The target is the flagellar protein FlgN from Sphingomonadales, or possibly one domain of it. Its site is a long stretch of helical surface where leucines, valines and alanines lie among polar and charged side chains. The chemical problem is to cover the nonpolar parts closely without stranding a polar group away from water. The binder is a 66-residue minibinder with two helices. All structures and binding effects here are computed estimates that only experiments could confirm.

Target sequence: MSTTHETIAGQVGTLLHKLEMLIDEAVSCGAELTAALPRARVEAKLPAVVGQHSLDTLSEAVQSLVAARRQTVATHKHLDKVRELMGLPVISFGEESPKPDDKVFTTGAARTDHLRIAA

Starting binder: MKEAAEKFKEKLKEILRYMDDNRDELLEAVKKAAGGNEEIERAGRTGLENTYDLVEAILEAVEAEQ

Here is the predicted structure of the unmutated complex.
């Protein structure tokens, strides 16, 4: 019983860590693309209006990815606190305890409207 | 440029595939780790759901830029 709880809690930490890594890779790719778009426009000698819609969409996408990262990190820290209270080993990458309800994003449906419109 | 956009889309898809492949395991583990505390379980589930929904919306927006 205690071994099962310890194993499950360790698995959650491992799964969240992998998700955090995947989000970081996506953030990195998005940032690289954001840098490349205006450079490509200049190299092609195109007017500044070219690619504005794509740049707007990508900027919002990167910001949303960072928000997803923040929620994942907060979830990870919250579960680490629960493990500490239950007497299990705590595995955490964050040292501060962010407030889970202190988010700027609204829940699900509202956030997709501005991304969908950008299409 | 096309290659960078495809790489970005592939990373977004990788996140969604990972979360889809492990969704039941993640939710079950959060539920068990919460130990009957409904607020903690809800926070974990909501965080995972919000993450998925955000990435899915981003992928839809990026795919529409083709």

Each step mutates the running best, initially the starting binder, and is compared with it. Mutations are always in the binder, and residues of FlgN are marked as the target's.

## Step 1: Positions 25 and 49

Glu25 in helix 1 rests against target Leu15, while Glu49 in helix 2 has no stable contact. What does shortening both with Glu25Asp/Glu49Asp do?

Result: The pair is predicted to be neutral, and the running best stands. Asp25 only grazes target Leu15 and Asp49 stays free, suggesting that the longer side chains contribute little.

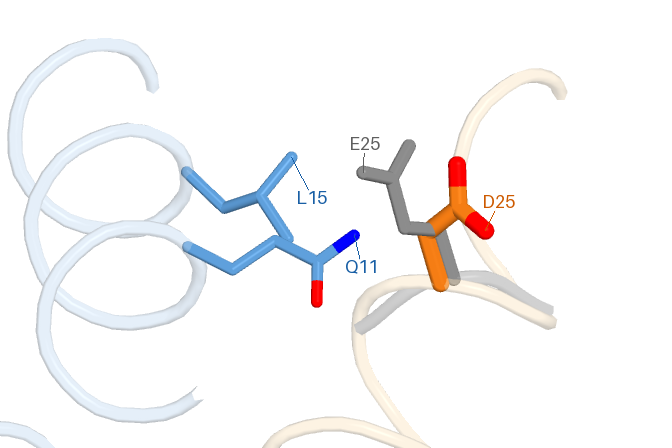
Glu25Asp near target Gln11 and Leu15, with the old side chain gray, the new one orange and target residues blue. Dashes in these pictures mark polar contacts in a single prediction; the discussion ignores those that don't recur across predictions.

## Step 2: Position 57

Ala57 in helix 2 makes no lasting contact with the target. How does Ala57Glu, which adds length and charge, fare?

Result: Predicted affinity is about the same, so the mutation is not kept. Glu57 finds no steady partner either and probably faces water. Binder Ile40 loses touch with target His78 at no evident cost.

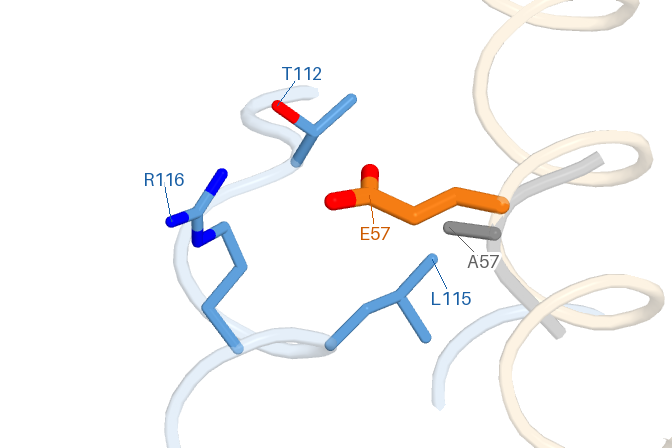
Ala57Glu with target Thr112, Leu115 and Arg116.

## Step 3: Positions 47 and 65

In helix 2, Gly47 just brushes target Gln71 and Thr75, and Glu65 hydrogen-bonds to target His53, Ser54 and Thr57. What follows from Gly47Glu/Glu65Met?

Result: The variant comes out far ahead in the prediction and becomes the running best. Glu47 lies against target Gln71, Ala74 and Thr75, hydrogen-bonding to the last. Met65 trades the hydrogen bonds for packing on target Ser54, Thr57 and Leu58. Filling the space beside the glycine may help, as may sparing a carboxylate the cost of leaving water, but the two effects cannot be separated.

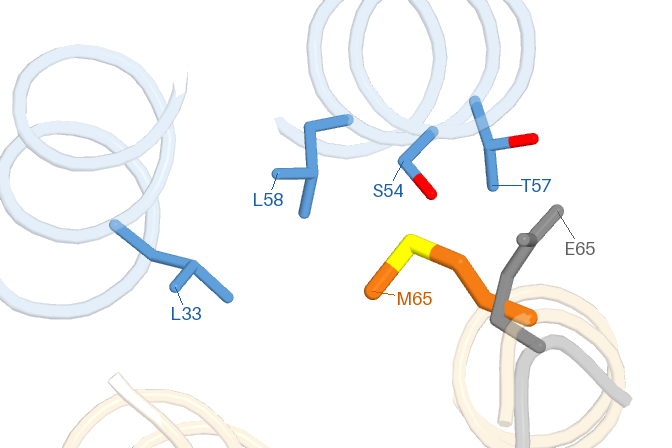
Glu65Met with target Leu33, Ser54, Thr57 and Leu58.

## Step 4: Position 32

Lys32 in helix 1 touched target Ile8 at the start but has no steady contact in the running best. What is the effect of Lys32Tyr?

Result: Predicted affinity is much higher, and this is the new running best. Tyr32 hydrogen-bonds to target His5, including its backbone, and nestles among target Ile8, Ala9, Val12, Leu79 and Val82. The ring likely covers a nonpolar patch that a flexible, charged lysine leaves unused. Binder Glu47 loses its side-chain hydrogen bond to target Thr75, while binder Thr51 gains one to target Gln71.

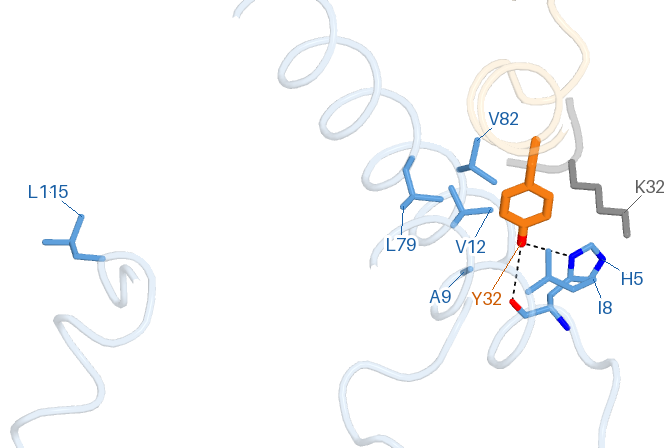
Lys32Tyr with target His5, Ile8, Ala9, Val12, Leu79 and Val82.

## Step 5: Positions 8 and 55

Phe8 in helix 1 sits among target Ala26, Cys29, Gly30, Leu33, Leu58 and Leu65. Val55 in helix 2 grazes target Leu65. How does Phe8Ile/Val55Asn compare?

Result: It falls far behind in the prediction and is dropped. No reliable binding arrangement emerges, so there are no new contacts to read. Isoleucine may underfill the ring's pocket, and a polar asparagine may unsettle the neighboring packing.

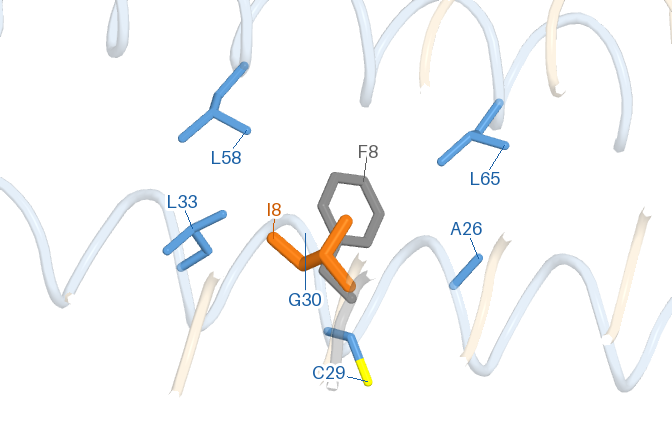
Phe8Ile with target Ala26, Cys29, Gly30, Leu33, Leu58 and Leu65.

## Step 6: Positions 11 and 32

Lys11 in helix 1 lies along target Glu25, Ala26 and Cys29, forming a salt bridge with the glutamate. Tyr32 spans the patch around target Val12. What happens with Lys11Met/Tyr32Ile?

Result: The pair is predicted to be strongly deleterious and is discarded. Met11 keeps the packing without the salt bridge, while Ile32 reaches only target Ile8. Losing the tyrosine's coverage and hydrogen bonds is a plausible cause, though Met11 may contribute.

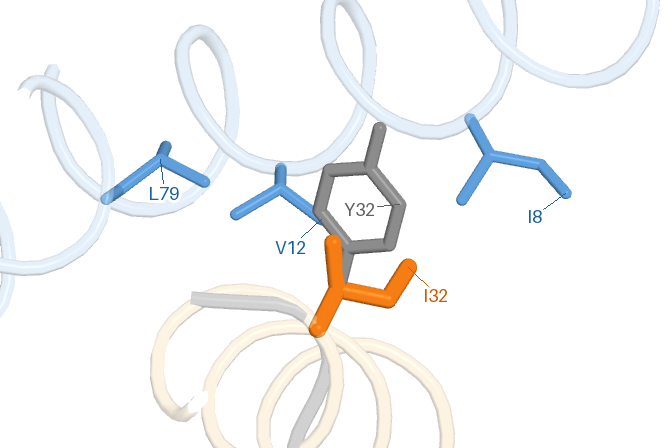
Tyr32Ile with target Ile8, Val12 and Leu79.

## Step 7: Positions 1 and 54

Met1, in the loop at the binder's tip, touches target Ala36 and Leu37. Leu54 in helix 2 touches target Ser64. Where does Met1Leu/Leu54Lys land?

Result: It comes out level in the prediction, leaving the running best unchanged. Both new residues keep the old partners. Leucine seems a fair substitute for methionine, and position 54 is probably exposed enough to accept a charge.

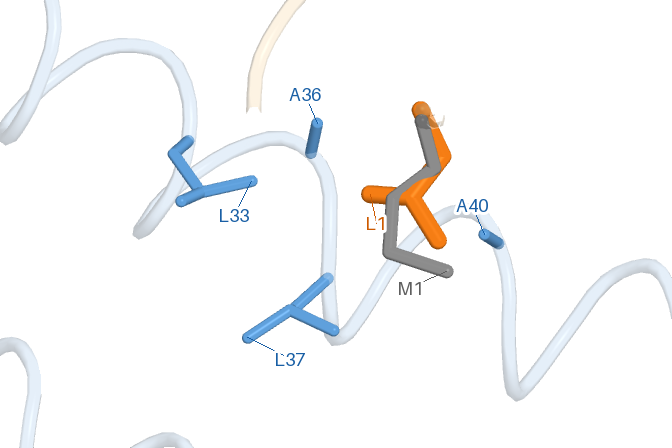
Met1Leu with target Leu33, Ala36, Leu37 and Ala40.

## Step 8: Positions 8 and 25

Phe8 occupies the pocket lined by target Leu33, Leu58 and Leu65, and binder Glu25 leans on target Leu15. What does Phe8Lys/Glu25His do?

Result: Predicted affinity is much lower, and the variant is set aside. The binder cannot be placed on the target with confidence. Burying a lysine's charge among leucines is the likelier problem, although His25 is not tested alone.

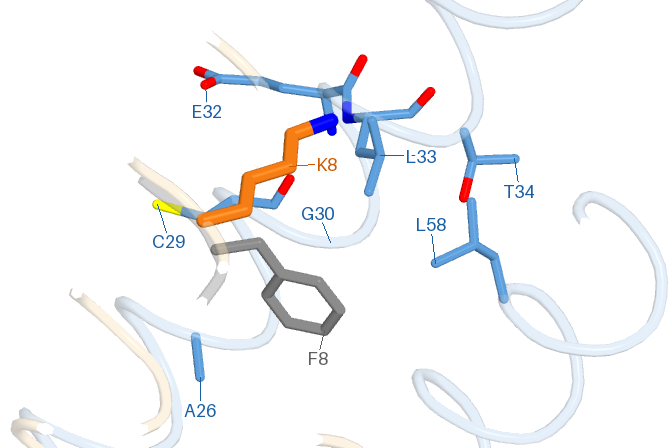
Phe8Lys with target Ala26, Cys29, Gly30, Leu33 and Leu58.

## Step 9: Position 32

Tyr32 links target His5, Ile8, Ala9 and Val12 with target Leu79 and Val82. How does the design respond to Tyr32Ala?

Result: The mutation is predicted to be deleterious, so tyrosine stays. Ala32 makes only glancing contact with target Val12, Leu79 and Val82, and binder Ala33 loses target His78. A methyl group apparently cannot replace the ring and its hydroxyl.

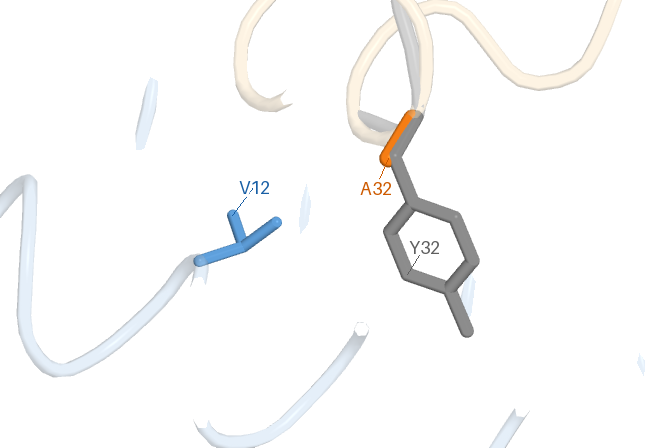
Tyr32Ala with target Val12.

## Step 10: Positions 11 and 33

Lys11 pairs with target Glu25, and Ala33 in helix 1 rests on target His78 and Leu79. What comes of Lys11Trp/Ala33Pro?

Result: This variant comes out far behind in the prediction and is not kept. Trp11 loses the salt bridge but adds target Leu22, and Pro33 keeps the alanine's partners. The contacts do not explain so large a drop. Proline, which lacks the backbone NH that a helix uses, may strain helix 1.

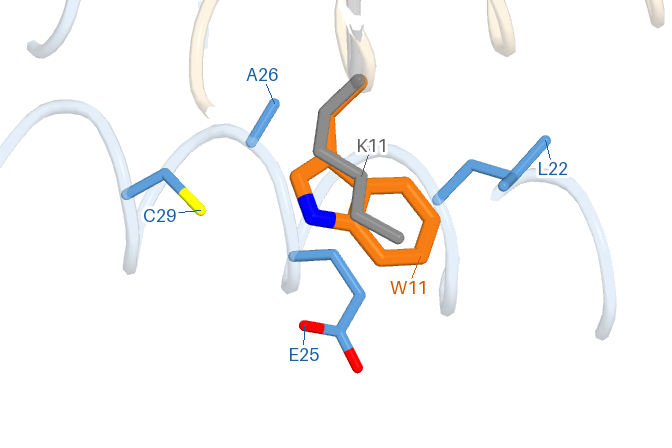
Lys11Trp with target Leu22, Glu25, Ala26 and Cys29.

## Step 11: Positions 11 and 65

Lys11 still has its salt bridge to target Glu25, and Met65 now touches target Ser54 and Leu58. How does Lys11Gln/Met65Phe fare?

Result: Predicted affinity hardly moves, and the running best stands. Gln11 packs as the lysine did, and Phe65 meets target Ser54 and Thr57. Unless the two changes offset each other, the salt bridge is dispensable and position 65 accepts another large nonpolar residue.

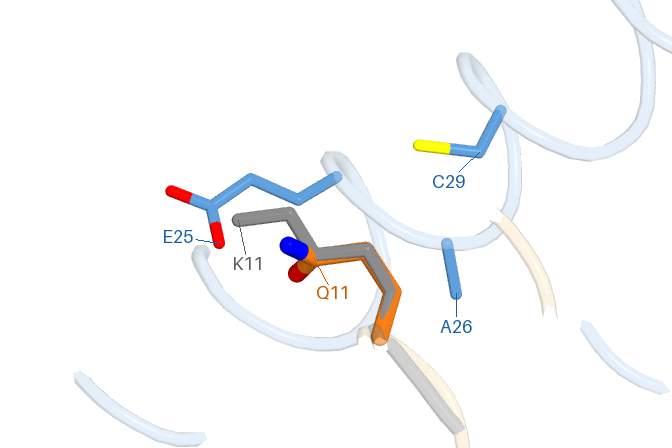
Lys11Gln with target Glu25, Ala26 and Cys29.

## Step 12: Positions 47 and 65

Glu47 lies against target Gln71, and Met65 against target Ser54 and Leu58. What is the effect of Glu47Pro/Met65Val?

Result: The prediction puts it far behind, and it is discarded. Pro47 keeps target Gln71 and Val65 touches target Ser54 and Thr57, but the binder shifts, and its Tyr32 loses target Ala9 and the backbone hydrogen bond to target His5. Proline may distort helix 2, or valine may be too short.

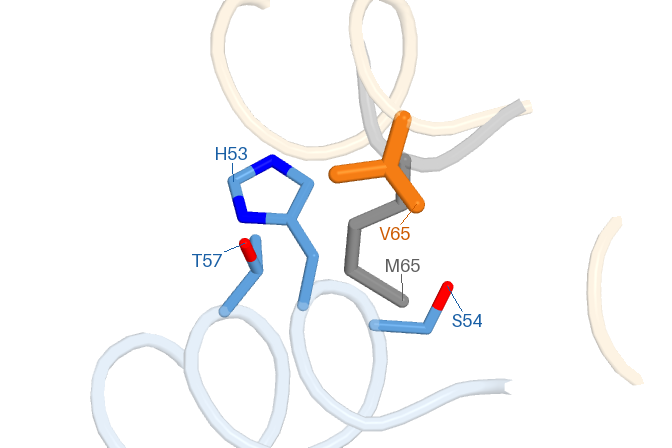
Met65Val with target His53, Ser54 and Thr57.

## Step 13: Positions 44 and 54

In helix 2, Gly44 has no stable contact and Leu54 touches target Ser64. What follows from Gly44Ser/Leu54Ala?

Result: The pair is predicted to be beneficial and becomes the running best. Ser44 lightly brushes target Thr75 and His78, and Ala54 has no steady partner. These contacts hardly account for the gain. Replacing glycine may stiffen the helix, and the leucine seems expendable, but neither mutation can be credited alone.

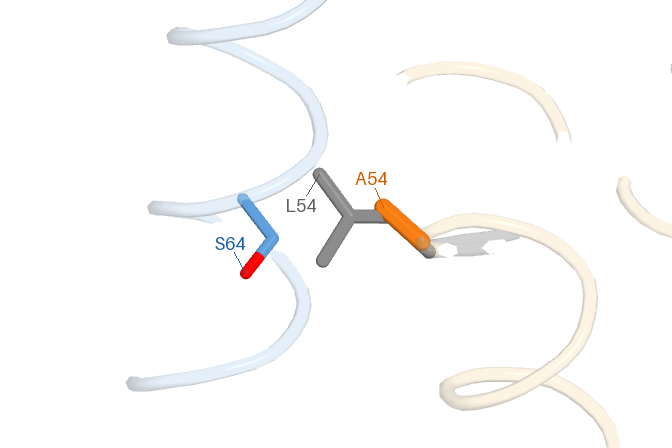
Leu54Ala with target Ser64.

## Step 14: Positions 15 and 18

In helix 1, Ile15 touches target Leu22 and Ile23. Tyr18 lies over target Lys18, Leu19 and Leu22 and hydrogen-bonds to the backbone of target Leu15. How does Ile15Leu/Tyr18Glu compare?

Result: Predicted affinity is far lower, so the variant is dropped. Leu15 keeps the isoleucine's partners. Glu18 forms a salt bridge with target Lys18 but loses target Leu19 and the hydrogen bond, and binder Tyr32 loses part of its grip. An ion pair is probably poor compensation for a ring covering leucines, though the change at 15 may also matter.

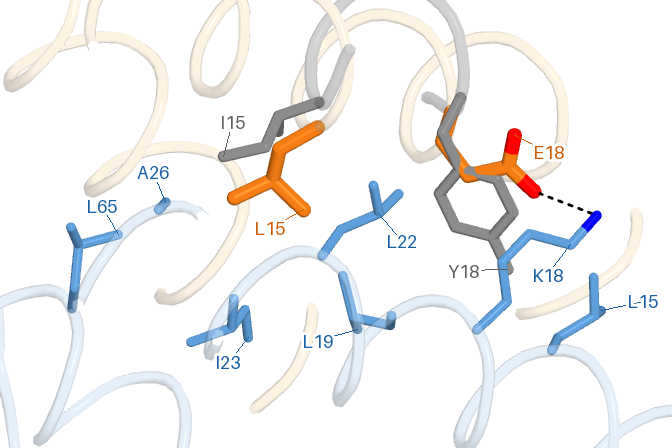
Ile15Leu/Tyr18Glu with target Leu15, Lys18, Leu19, Leu22 and Ile23.

## Step 15: Positions 18 and 25

Tyr18 has both its ring contacts and its hydrogen bond to the backbone of target Leu15, a residue that binder Glu25 also touches. What does Tyr18Phe/Glu25Asp do?

Result: The change is predicted to be neutral and is not carried forward. Phe18 covers target Leu15, Lys18, Leu19 and Leu22, while Asp25 again only grazes target Leu15. The ring, more than the hydroxyl, appears to be what counts at position 18.

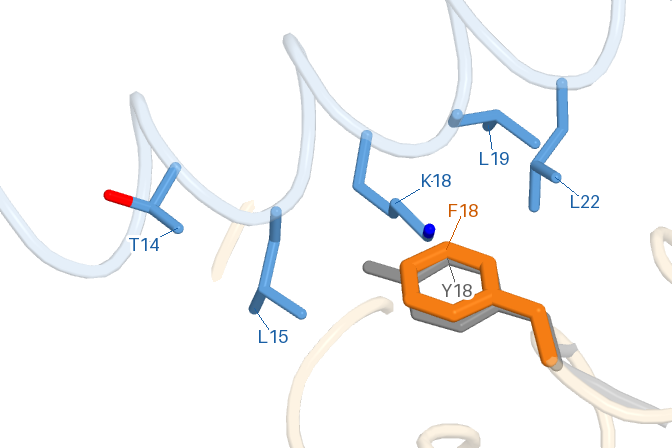
Tyr18Phe with target Leu15, Lys18, Leu19 and Leu22.

## Step 16: Position 32

Tyr32 hydrogen-bonds to the backbone of target His5 and covers target Ile8, Ala9, Val12, Leu79 and Val82. How does Tyr32Met fare?

Result: Methionine comes out behind in the prediction, and tyrosine is retained. Met32 touches only target Ile8, the binder shifts, and its Ile40 leaves target His78. As with alanine and isoleucine, being nonpolar seems insufficient without the tyrosine's broad ring or hydroxyl.

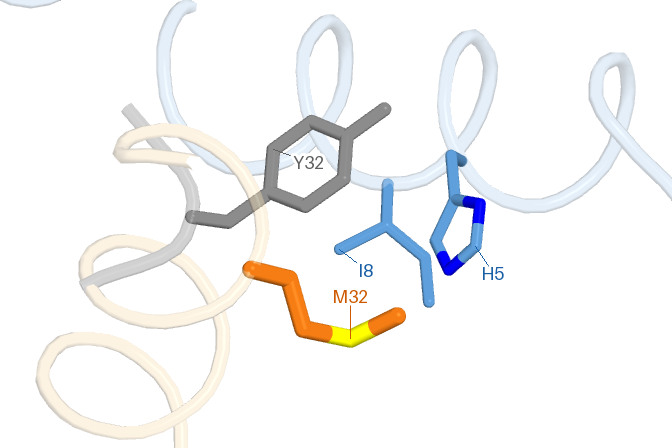
Tyr32Met with target His5 and Ile8.

## Step 17: Positions 1 and 61

Met1 rests on target Ala36 and Leu37, and Ala61 in helix 2 just reaches target Thr57. What happens when both grow, in Met1Phe/Ala61His?

Result: The pair is predicted to be highly deleterious and is set aside. Phe1 adds target Ala40 and His61 presses on target Thr57, while binder Ala33 loses target His78. The contacts offer no clear explanation, though either larger residue could crowd the interface.

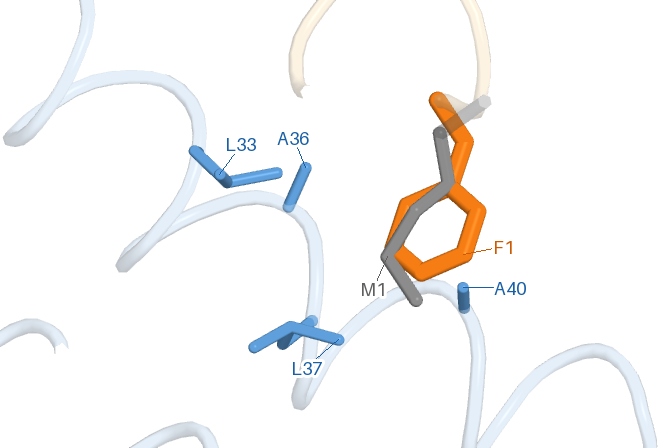
Met1Phe with target Leu33, Ala36, Leu37 and Ala40.

## Step 18: Positions 8 and 15

Phe8 reaches from target Ala26 and Gly30 across to target Leu58 and Leu65, and Ile15 touches target Leu22 and Ile23. Where does Phe8Leu/Ile15Glu land?

Result: It lands far behind in the prediction and is not kept. Leu8 retains only target Cys29 and Leu33, and Glu15 only target Leu22. The binder moves, pulling its Ala4 and Ala5 off target Leu33. An underfilled pocket and a charge on a nonpolar surface are both plausible causes.

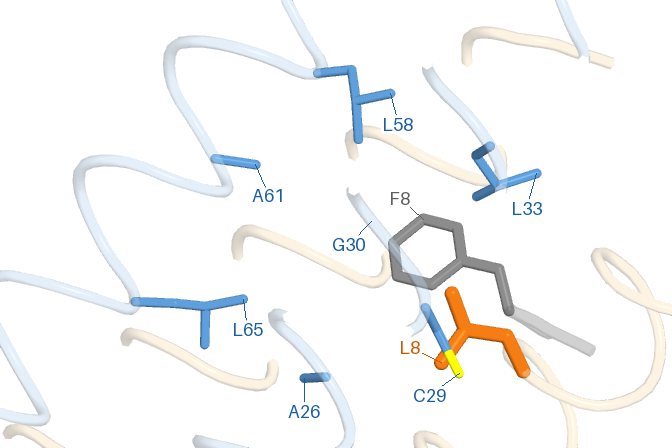
Phe8Leu with target Ala26, Cys29, Gly30, Leu33, Leu58 and Leu65.

## Step 19: Positions 8 and 15

Phe8 sits in its leucine-lined pocket, and Ile15 against target Leu22 and Ile23. What is the effect of Phe8Tyr/Ile15Tyr?

Result: Predicted affinity is much lower, and the running best stands. In a shifted complex, Tyr8 hydrogen-bonds to target Glu32 but no longer reaches target Leu58 or Leu65. Tyr15 hydrogen-bonds to target Glu25 and loses target Ile23. The hydroxyls seem to find polar partners at the expense of nonpolar packing.

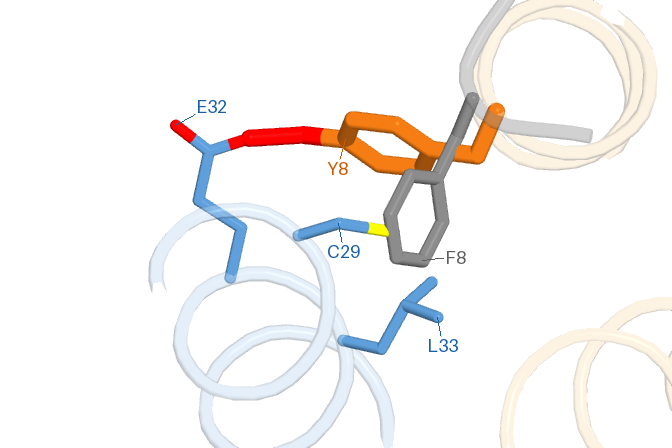
Phe8Tyr with target Cys29, Glu32 and Leu33.

## The design and the target's preferences

The overall best is the design from step 13, carrying Lys32Tyr/Gly44Ser/Gly47Glu/Leu54Ala/Glu65Met. It comes out far ahead of the starting binder in the prediction, with a confidently modelled interface.

Final binder: MKEAAEKFKEKLKEILRYMDDNRDELLEAVKYAAGGNEEIERASRTELENTYDAVEAILEAVEAMQ

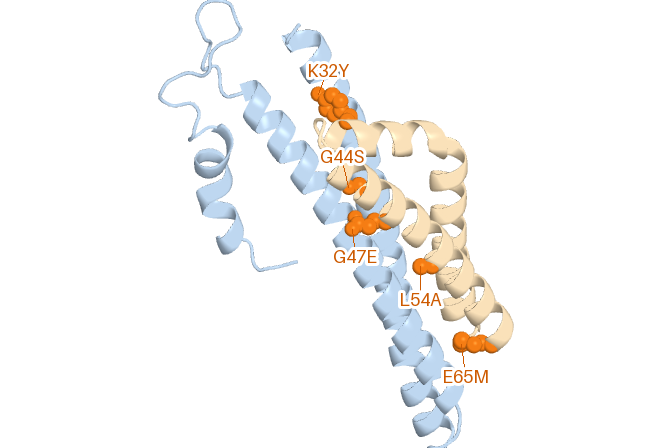
The whole final complex, with the target pale blue, the binder pale orange and side chains that differ from the start as orange spheres.

The predictions favor aromatic rings spaced along the binder's helix 1. The clearest case, supported by single mutations, is Tyr32, which covers the patch around target Val12 and Leu79 and hydrogen-bonds to target His5. They also favor Phe8 in the pocket by target Leu33, Leu58 and Leu65, tyrosine or phenylalanine at 18 over target Leu19 and Leu22, and Ile15 between them, though these positions were changed only in pairs.

On helix 2, the predictions favor Glu47 near target Gln71 together with a large nonpolar residue at 65 near target Ser54, and Ser44 together with Ala54. Binder positions 25, 49 and 57 tolerate the changes tried, and the salt bridge from Lys11 appears optional.

The predictions argue against aliphatic replacements for Tyr32 and, less directly, against replacing Phe8, placing charges at 8, 15 or 18, putting proline in either helix, and enlarging 1 and 61 together. They favor well-fitted nonpolar packing over hydrogen bonds or salt bridges gained by giving it up.